# Reading a nanobody interface on a DUF306 protein

The surface this nanobody covers is a patch of strands and adjoining loops on a DUF306 domain-containing protein from Flavobacterium, with a mix of hydrophobic, polar and acidic residues.

Target sequence: MKRILTLGAIGLIALFESCGTAKSGPAIDILTDTNWQLTTINGKAADSTNYNSGLPVAYFSTDNKITGNGGCNRYNGSYNINDEGGINISQMASTKMFCPGNGESDYLKALESADGASVEKDKLVLLKGIEEVLVFKPKK

Starting nanobody: QVQLQESGGGLVQAGGSLRLSCAVSGITLSDYSMYWYRQAPGKQRELVAIIFISGLKRYADSAKGRFTISRDNTKNTVYLQMDNLKPEDTAVYYCNAKLGSLDYWGQGTQVTVSS

Structure prediction before any mutation:
């Protein structure tokens, strides 16, 4: 008589807790506390004649949503920003009013193309690579 | 009077490293976006790296992964760490400070990378 020891399978639970990047600090507070009005698009001053509903505005909420007016239609989408200033803006949708010209489509295209954000108290810069695609000031 | 003074250039073998410095006087560095440009013989001056007032850093494709821009506001100095240097990095390197229409340039420092 010999007892066979059954080795129970020990399930090692690897707890990979991804500590999400905490987006606290002066830059994220400034970004989310402000309505941002466009001043420059693709290196040129934003021309108000290209935007029937006024110069584009962007608002970044603390729940990772972006909303605003694109110069014709209202728009919304999602954003994520990391501690190194990398930004991704996606899932863009807008109302469907017709306005002549390309102002709004150029704005929304530039907005979604951005991969970097420089946030200052009085200035927001969105970049694609090294190119400043959008510059904003706080809207009063 | 505003002055930007580059230093740290020189001759280096391919694969080597250099650290450029830009000492700034007459302005407070933290109020300006700082830029490194370079100009090789017979070529147009090109942007290499930016550090914004916010601290955001951006690089030209030719520099990404090899060069690092930084600043020390207590020393009023901007740096460009250049690693894994290639012969095509041979150029005069310029420091530049921008704020609105204000645009200040250094005199440049020569970097020569031998094969």
């Amino acid at each position: 008589m010999k007892r066979i020891l059954t080795l129970g399978a020990i399930g090692l639970i690897a707890l990979f807790e991804s500590c999400g990047t905490a987006k606290s600090g002066p830059a994220i507070d400034i970004l989310t506390d402000t309505n941002w009005q466009l001043t420059t698009i693709n290196g040129k001053a934003a021309d108000s004649t290209n935007y029937n509903s006024g110069l584009p505005v962007a608002y970044f909420s603390t729940d990772n949503k972006i909303t605003g007016n694109g110069g014709c239609n209202r728009y919304n989408g999602s954003y994520n920003i990391n501690d190194e200033g990398g930004i991704n803006i996606s899932q863009m949708a807008s109302t469907k009013m017709f306005c002549p010209g390309n102002g709004e489509s150029d704005y929304l295209k530039a907005l979604e193309s951005a991969d970097g954000a420089s946030v200052e108290k009085d200035k927001l810069v969105l970049l694609k690579g090294i190119e400043e695609v959008l510059v904003f000031k706080p809207k009063k | 009077q505003v002055q930007l003074q580059e230093s740290g250039g020189g001759l280096v073998q391919a694969g080597g490293s250099l650290r450029l410095s830009c000492a700034v006087s007459g302005i407070t560095l933290s109020d300006y976006s700082m830029y490194w440009y370079r100009q090789a013989p017979g070529k147009q001056r090109e942007l290499v790296a930016i550090i914004f007032i916010s601290g955001l850093k951006r690089y030209a494709d030719s520099a990404k992964g090899r060069f690092t821009i930084s600043r020390d506001n207590t020393k009023n100095t901007v740096y460009l760490q250049m690693d894994n240097l290639k012969p095509e990095d041979t150029a005069v390197y310029y420091c530049n400070a921008k704020l609105g229409s204000l645009d200040y340039w250094g005199q440049g420092t020569q970097v020569t990378v031998s094969s």

Numbering runs sequentially along each chain, without an antibody scheme. All structures and shifts in binding described here are computed, and none has been checked by experiment.

## Trial 1

The binder's Y59, in CDR2, only grazes target I130. What does the swap Y59H do?

Predicted binding is stronger, making this the current lead. H59 still just grazes I130, so its own contacts do not explain the gain, although binder F52 now also rests against target V125.

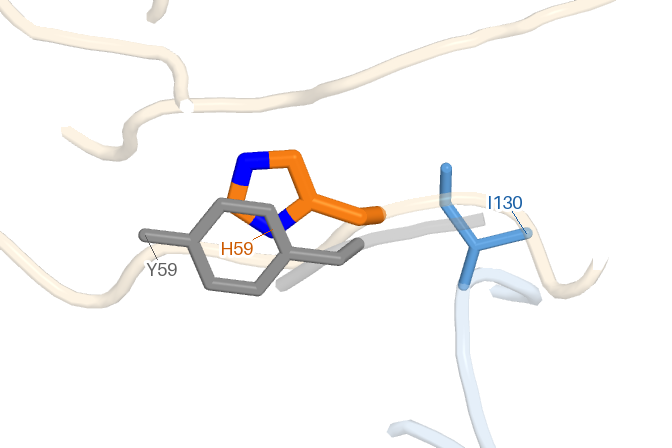
Y59H beside target I130, with the old side chain gray, the new one orange and target residues blue. Dashes in these pictures mark polar contacts in a single prediction; the description keeps to bonds found in a majority of the models.

## Trial 2

Binder S54, in CDR2, hydrogen-bonds to target S118, while H59 brushes I130. How do S54L and H59W fare together?

Predicted affinity is far lower, and no reliable binding position emerges. Leucine cannot make the serine's hydrogen bond, but the bulky tryptophan may also contribute.

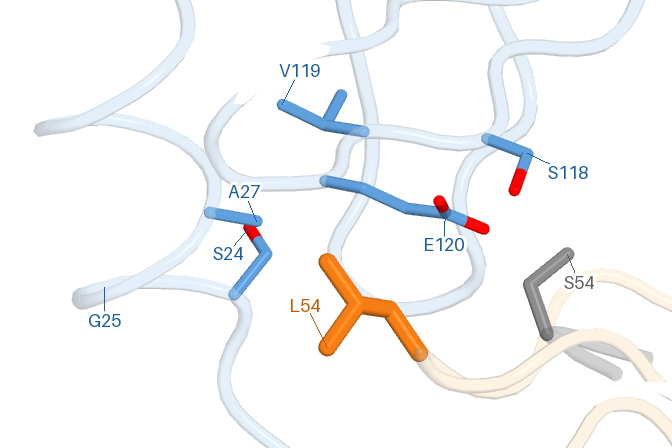
S54L near target S118, V119 and E120.

## Trial 3

Binder S33, in CDR1, lightly touches target E120, and S54 bonds to S118. What follows from S33T with S54D?

The pair gives stronger predicted binding and joins the current lead. T33 skims E120 and K123. D54 keeps the S118 bond, sits snugly against that residue and adds a hydrogen bond to the V119 backbone. A carboxylate accepting hydrogen bonds along this strand is a plausible cause, though neither swap is tested alone.

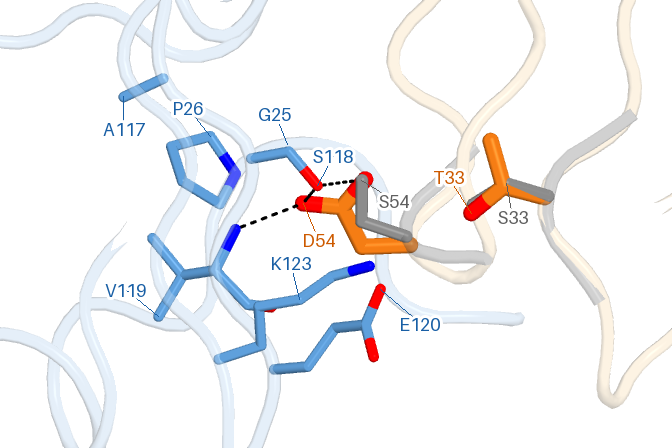
S54D and S33T with target S118, V119, E120 and K123.

## Trial 4

Binder I50, in CDR2, leans on target I130, whereas L99, in CDR3, has no lasting target contact. What happens with I50V and L99S?

Predicted affinity is higher, and both swaps enter the current lead. The smaller V50 still meets I130, and S99 forms no steady contact, so the contacts offer no explanation.

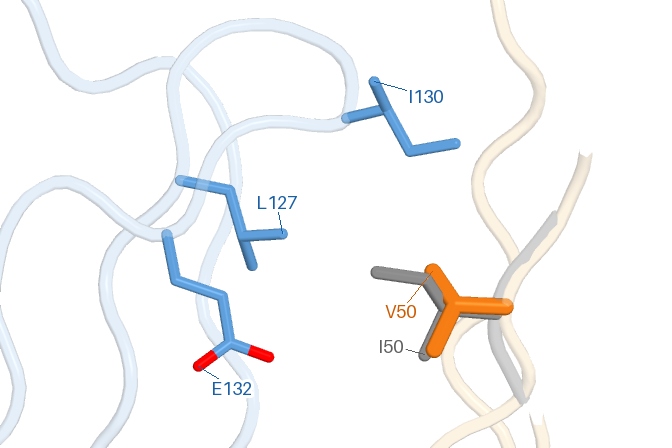
I50V near target L127, I130 and E132.

## Trial 5

Binder D54 bonds to target S118 and V119. R58, also in CDR2, forms a salt bridge with D115, hydrogen-bonds to the D115 and G129 backbones, and lies against both residues and I130. What do D54E and R58T bring?

Predicted binding is much weaker, and the complex cannot be modelled with confidence. Threonine has neither arginine's reach nor its charge, which probably matters, though the longer acid at 54 may share responsibility.

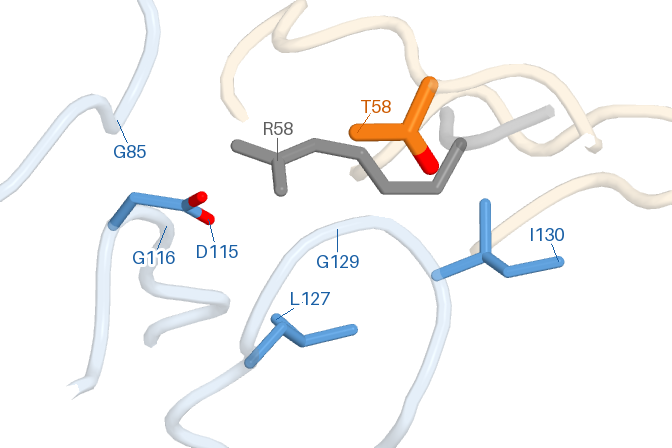
R58T near target D115, G129 and I130.

## Trial 6

Binder D54 hydrogen-bonds to target S118 and the V119 backbone. What is the effect of D54V alone?

This swap leaves predicted affinity far lower, with no dependable placement on the target. Valine's side chain cannot hydrogen-bond, so the site appears to need a polar partner.

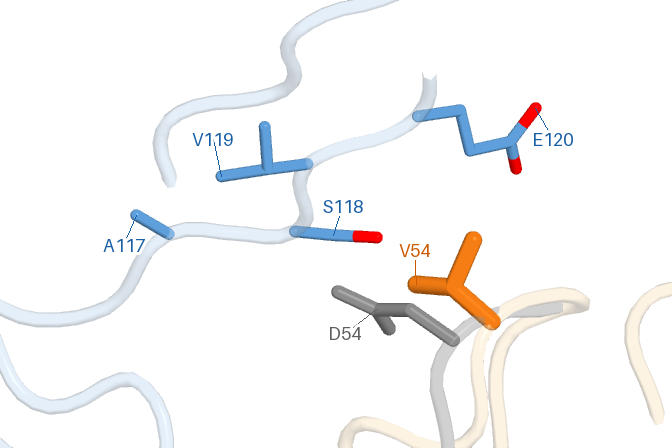
D54V beside target S118 and V119.

## Trial 7

Binder D54 meets target S118 and V119, and R58 pairs with D115. How does the design respond to D54L and R58E?

The docking becomes uncertain, and predicted binding is far weaker. Leucine cannot supply the hydrogen bonds, and glutamate would bring a negative charge toward acidic D115. Either could be enough.

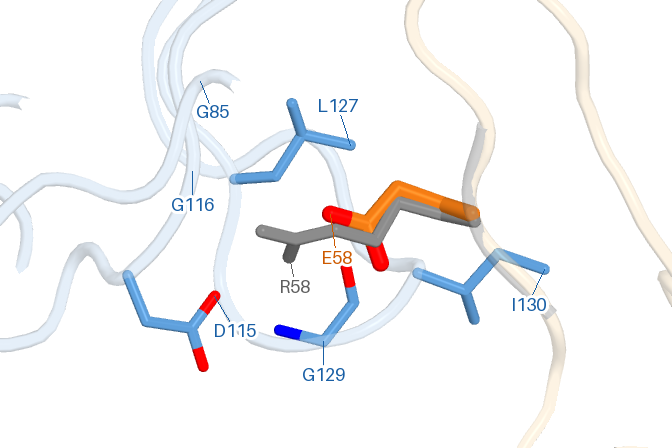
R58E, with the variant laid onto the earlier design's pose, near target D115, G129 and I130.

## Trial 8

Binder F52, in CDR2, nestles against target S118, V125, L127 and E132, while R58 spans D115, G129 and I130. What comes of F52Q with R58Q?

Predicted affinity is much lower, and no trustworthy arrangement is found. Glutamine likely suits the hydrophobic V125 and L127 poorly and cannot form a salt bridge with D115, but the two effects cannot be separated.

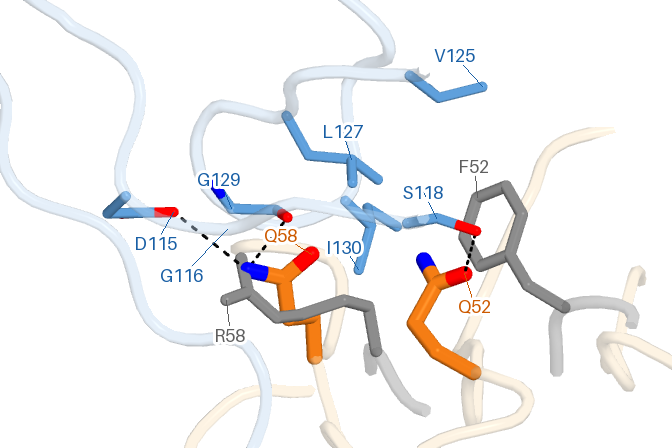
R58Q and F52Q with target D115, S118, V125, L127 and G129.

## Trial 9

The ring of binder F52 touches target S118, V125, L127 and E132. Where does F52L leave the design?

Its predicted binding is far weaker. L52 retains S118, V125 and L127 but no longer reaches E132. Hydrophobicity alone seems insufficient, and the broad, flat ring probably fills this site better.

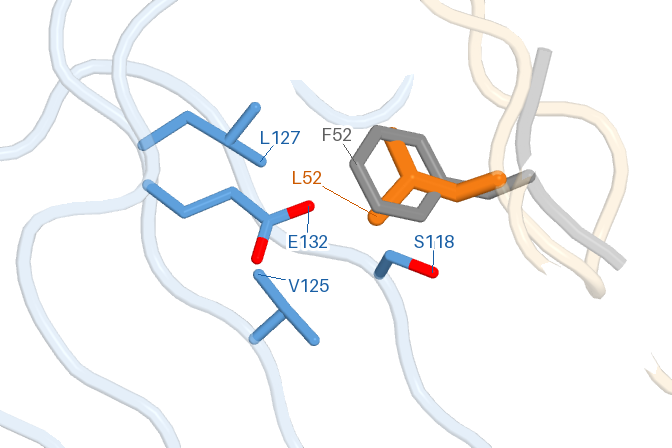
F52L among target S118, V125, L127 and E132.

## Trial 10

Binder Y35, in CDR1, hydrogen-bonds to target E132. What does Y35K do?

Predicted affinity is essentially unchanged, and the current lead keeps its tyrosine. K35 only brushes E132, forming no salt bridge despite the opposite charges. The tyrosine's bond may therefore contribute little.

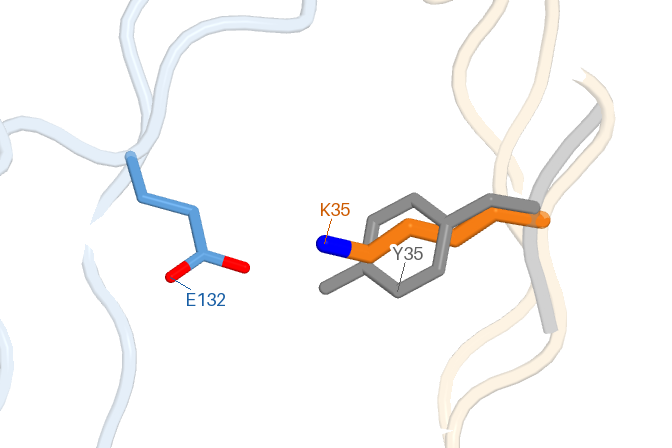
Y35K beside target E132.

## Trial 11

Binder F52 covers target V125 and L127, and R58 bridges to D115. What results from F52H and R58T?

Predicted binding is much weaker, with no credible model of the complex. Histidine keeps a ring but is smaller and more polar, while threonine gives up the salt bridge. Both may contribute.

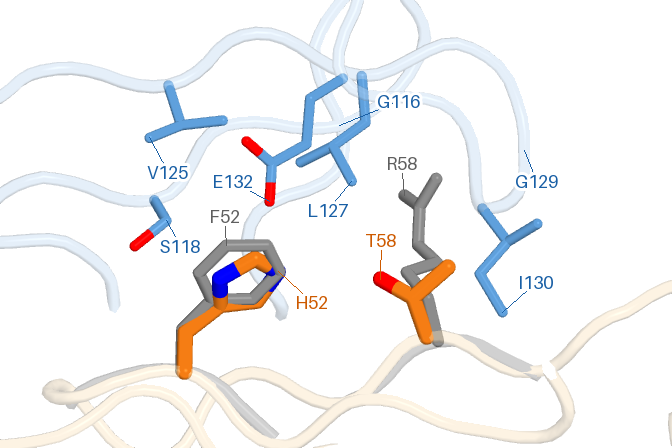
R58T and F52H, with the variant laid onto the earlier design's pose, near target V125, L127, G129 and I130.

## Trial 12

Binder F52 rests on target S118, V125, L127 and E132. How does F52D compare?

Predicted affinity ends up far lower, and the binder's position is unresolved. A short, charged side chain probably covers V125 and L127 poorly and may be repelled by E132.

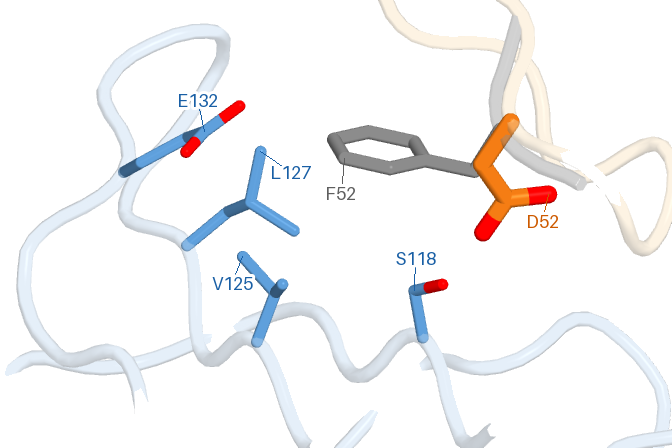
F52D, with the variant laid onto the earlier design's pose, near target V125, L127 and E132.

## Trial 13

Binder I53, in CDR2, lies against target E120, and D54 bonds to S118 and V119. What happens with I53L and D54E?

Predicted binding is weaker. L53 and E54 preserve their predecessors' contacts, but binder F52 loses touch with target E132, hinting at a small shift of the loop. Since E54 can still make its bonds, R58T becomes the likelier cause of the large drop in trial 5.

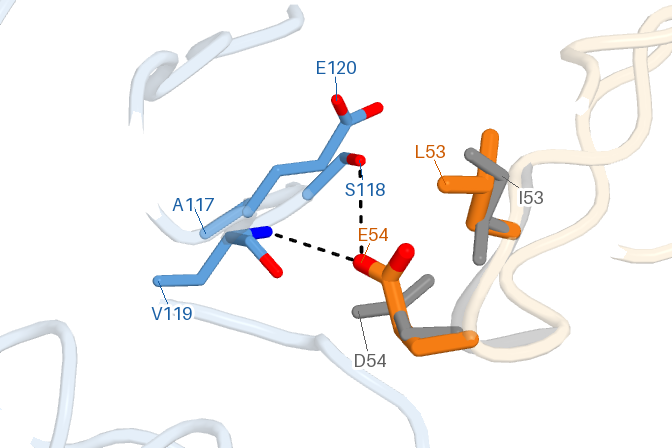
D54E and I53L, with the old binder laid onto the new pose, beside target S118, V119 and E120.

## Trial 14

Binder I53 touches target E120, while L56, also in CDR2, sits against G85, A117 and S118. What do I53L and L56Y produce?

The result is far lower predicted affinity, despite added contacts. Y56 keeps leucine's partners and reaches L127, while L53 stays against E120 and adds a backbone hydrogen bond to it. Binder T33 bonds to target K123, and binder Y35 presses against E132.

However, binder D54 now sits near the like-charged E120, and R58 no longer lies snugly against G129. The larger tyrosine may displace the loop, though it is not tested alone.

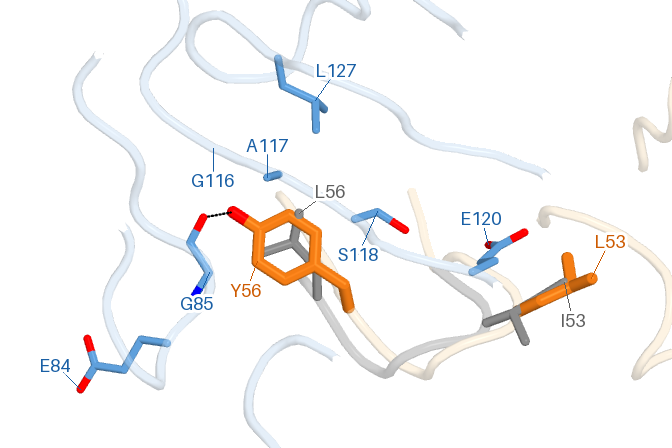
L56Y and I53L with target G85, A117, S118, E120 and L127.

## Trial 15

Binder F52 contacts target S118, V125, L127 and E132, and D54 bonds to S118 and V119. What follows from F52L with D54P?

Predicted binding is far weaker, and no convincing bound arrangement appears. F52L was already costly alone, and proline probably compounds this by removing the side-chain hydrogen bonds and constraining the loop.

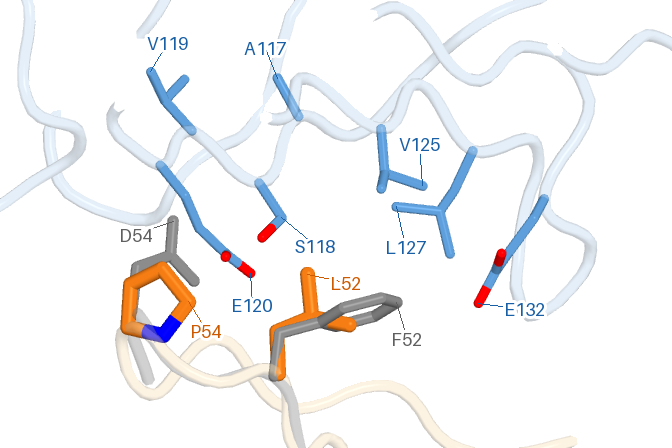
F52L and D54P, with the variant laid onto the earlier design's pose, near target S118, V119, V125 and L127.

## The resulting design

The best design overall comes from trial 4 and carries S33T, I50V, S54D, Y59H and L99S. Its interface is confidently modelled, and its predicted binding is far stronger than the starting nanobody's.

Final nanobody: QVQLQESGGGLVQAGGSLRLSCAVSGITLSDYTMYWYRQAPGKQRELVAVIFIDGLKRHADSAKGRFTISRDNTKNTVYLQMDNLKPEDTAVYYCNAKSGSLDYWGQGTQVTVSS

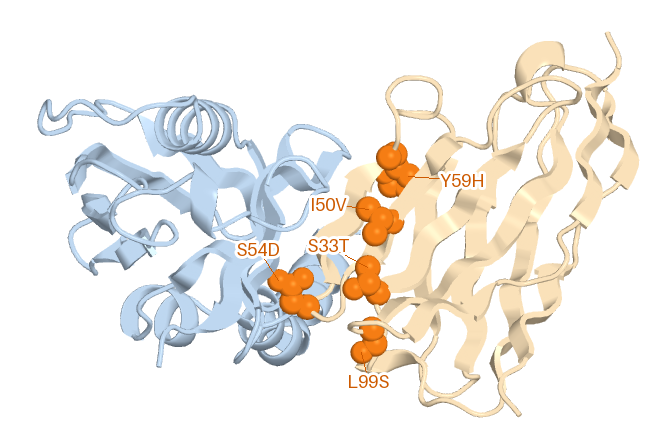
The final complex, with the target pale blue, the binder pale orange and side chains that differ from the start as orange spheres.

## What this target wants

The predictions favor an interface carried by CDR2. They call for phenylalanine at binder position 52, over target V125 and L127, and a short hydrogen-bonding side chain at 54, with aspartate engaging S118 and the V119 backbone. They also favor arginine at 58, facing D115 and G129, although that position was only ever changed alongside another.

Around this core, modest hydrophobic side chains suit the models: framework L47 and V50 against target I130, I53 against E120, and L56 against G85, A117 and S118. Binder position 35 accepts either tyrosine or lysine.

The predictions argue against smaller or polar residues at 52 and hydrophobic ones at 54. More tentatively, they disfavor losing the positive charge at 58 or adding bulk at 56.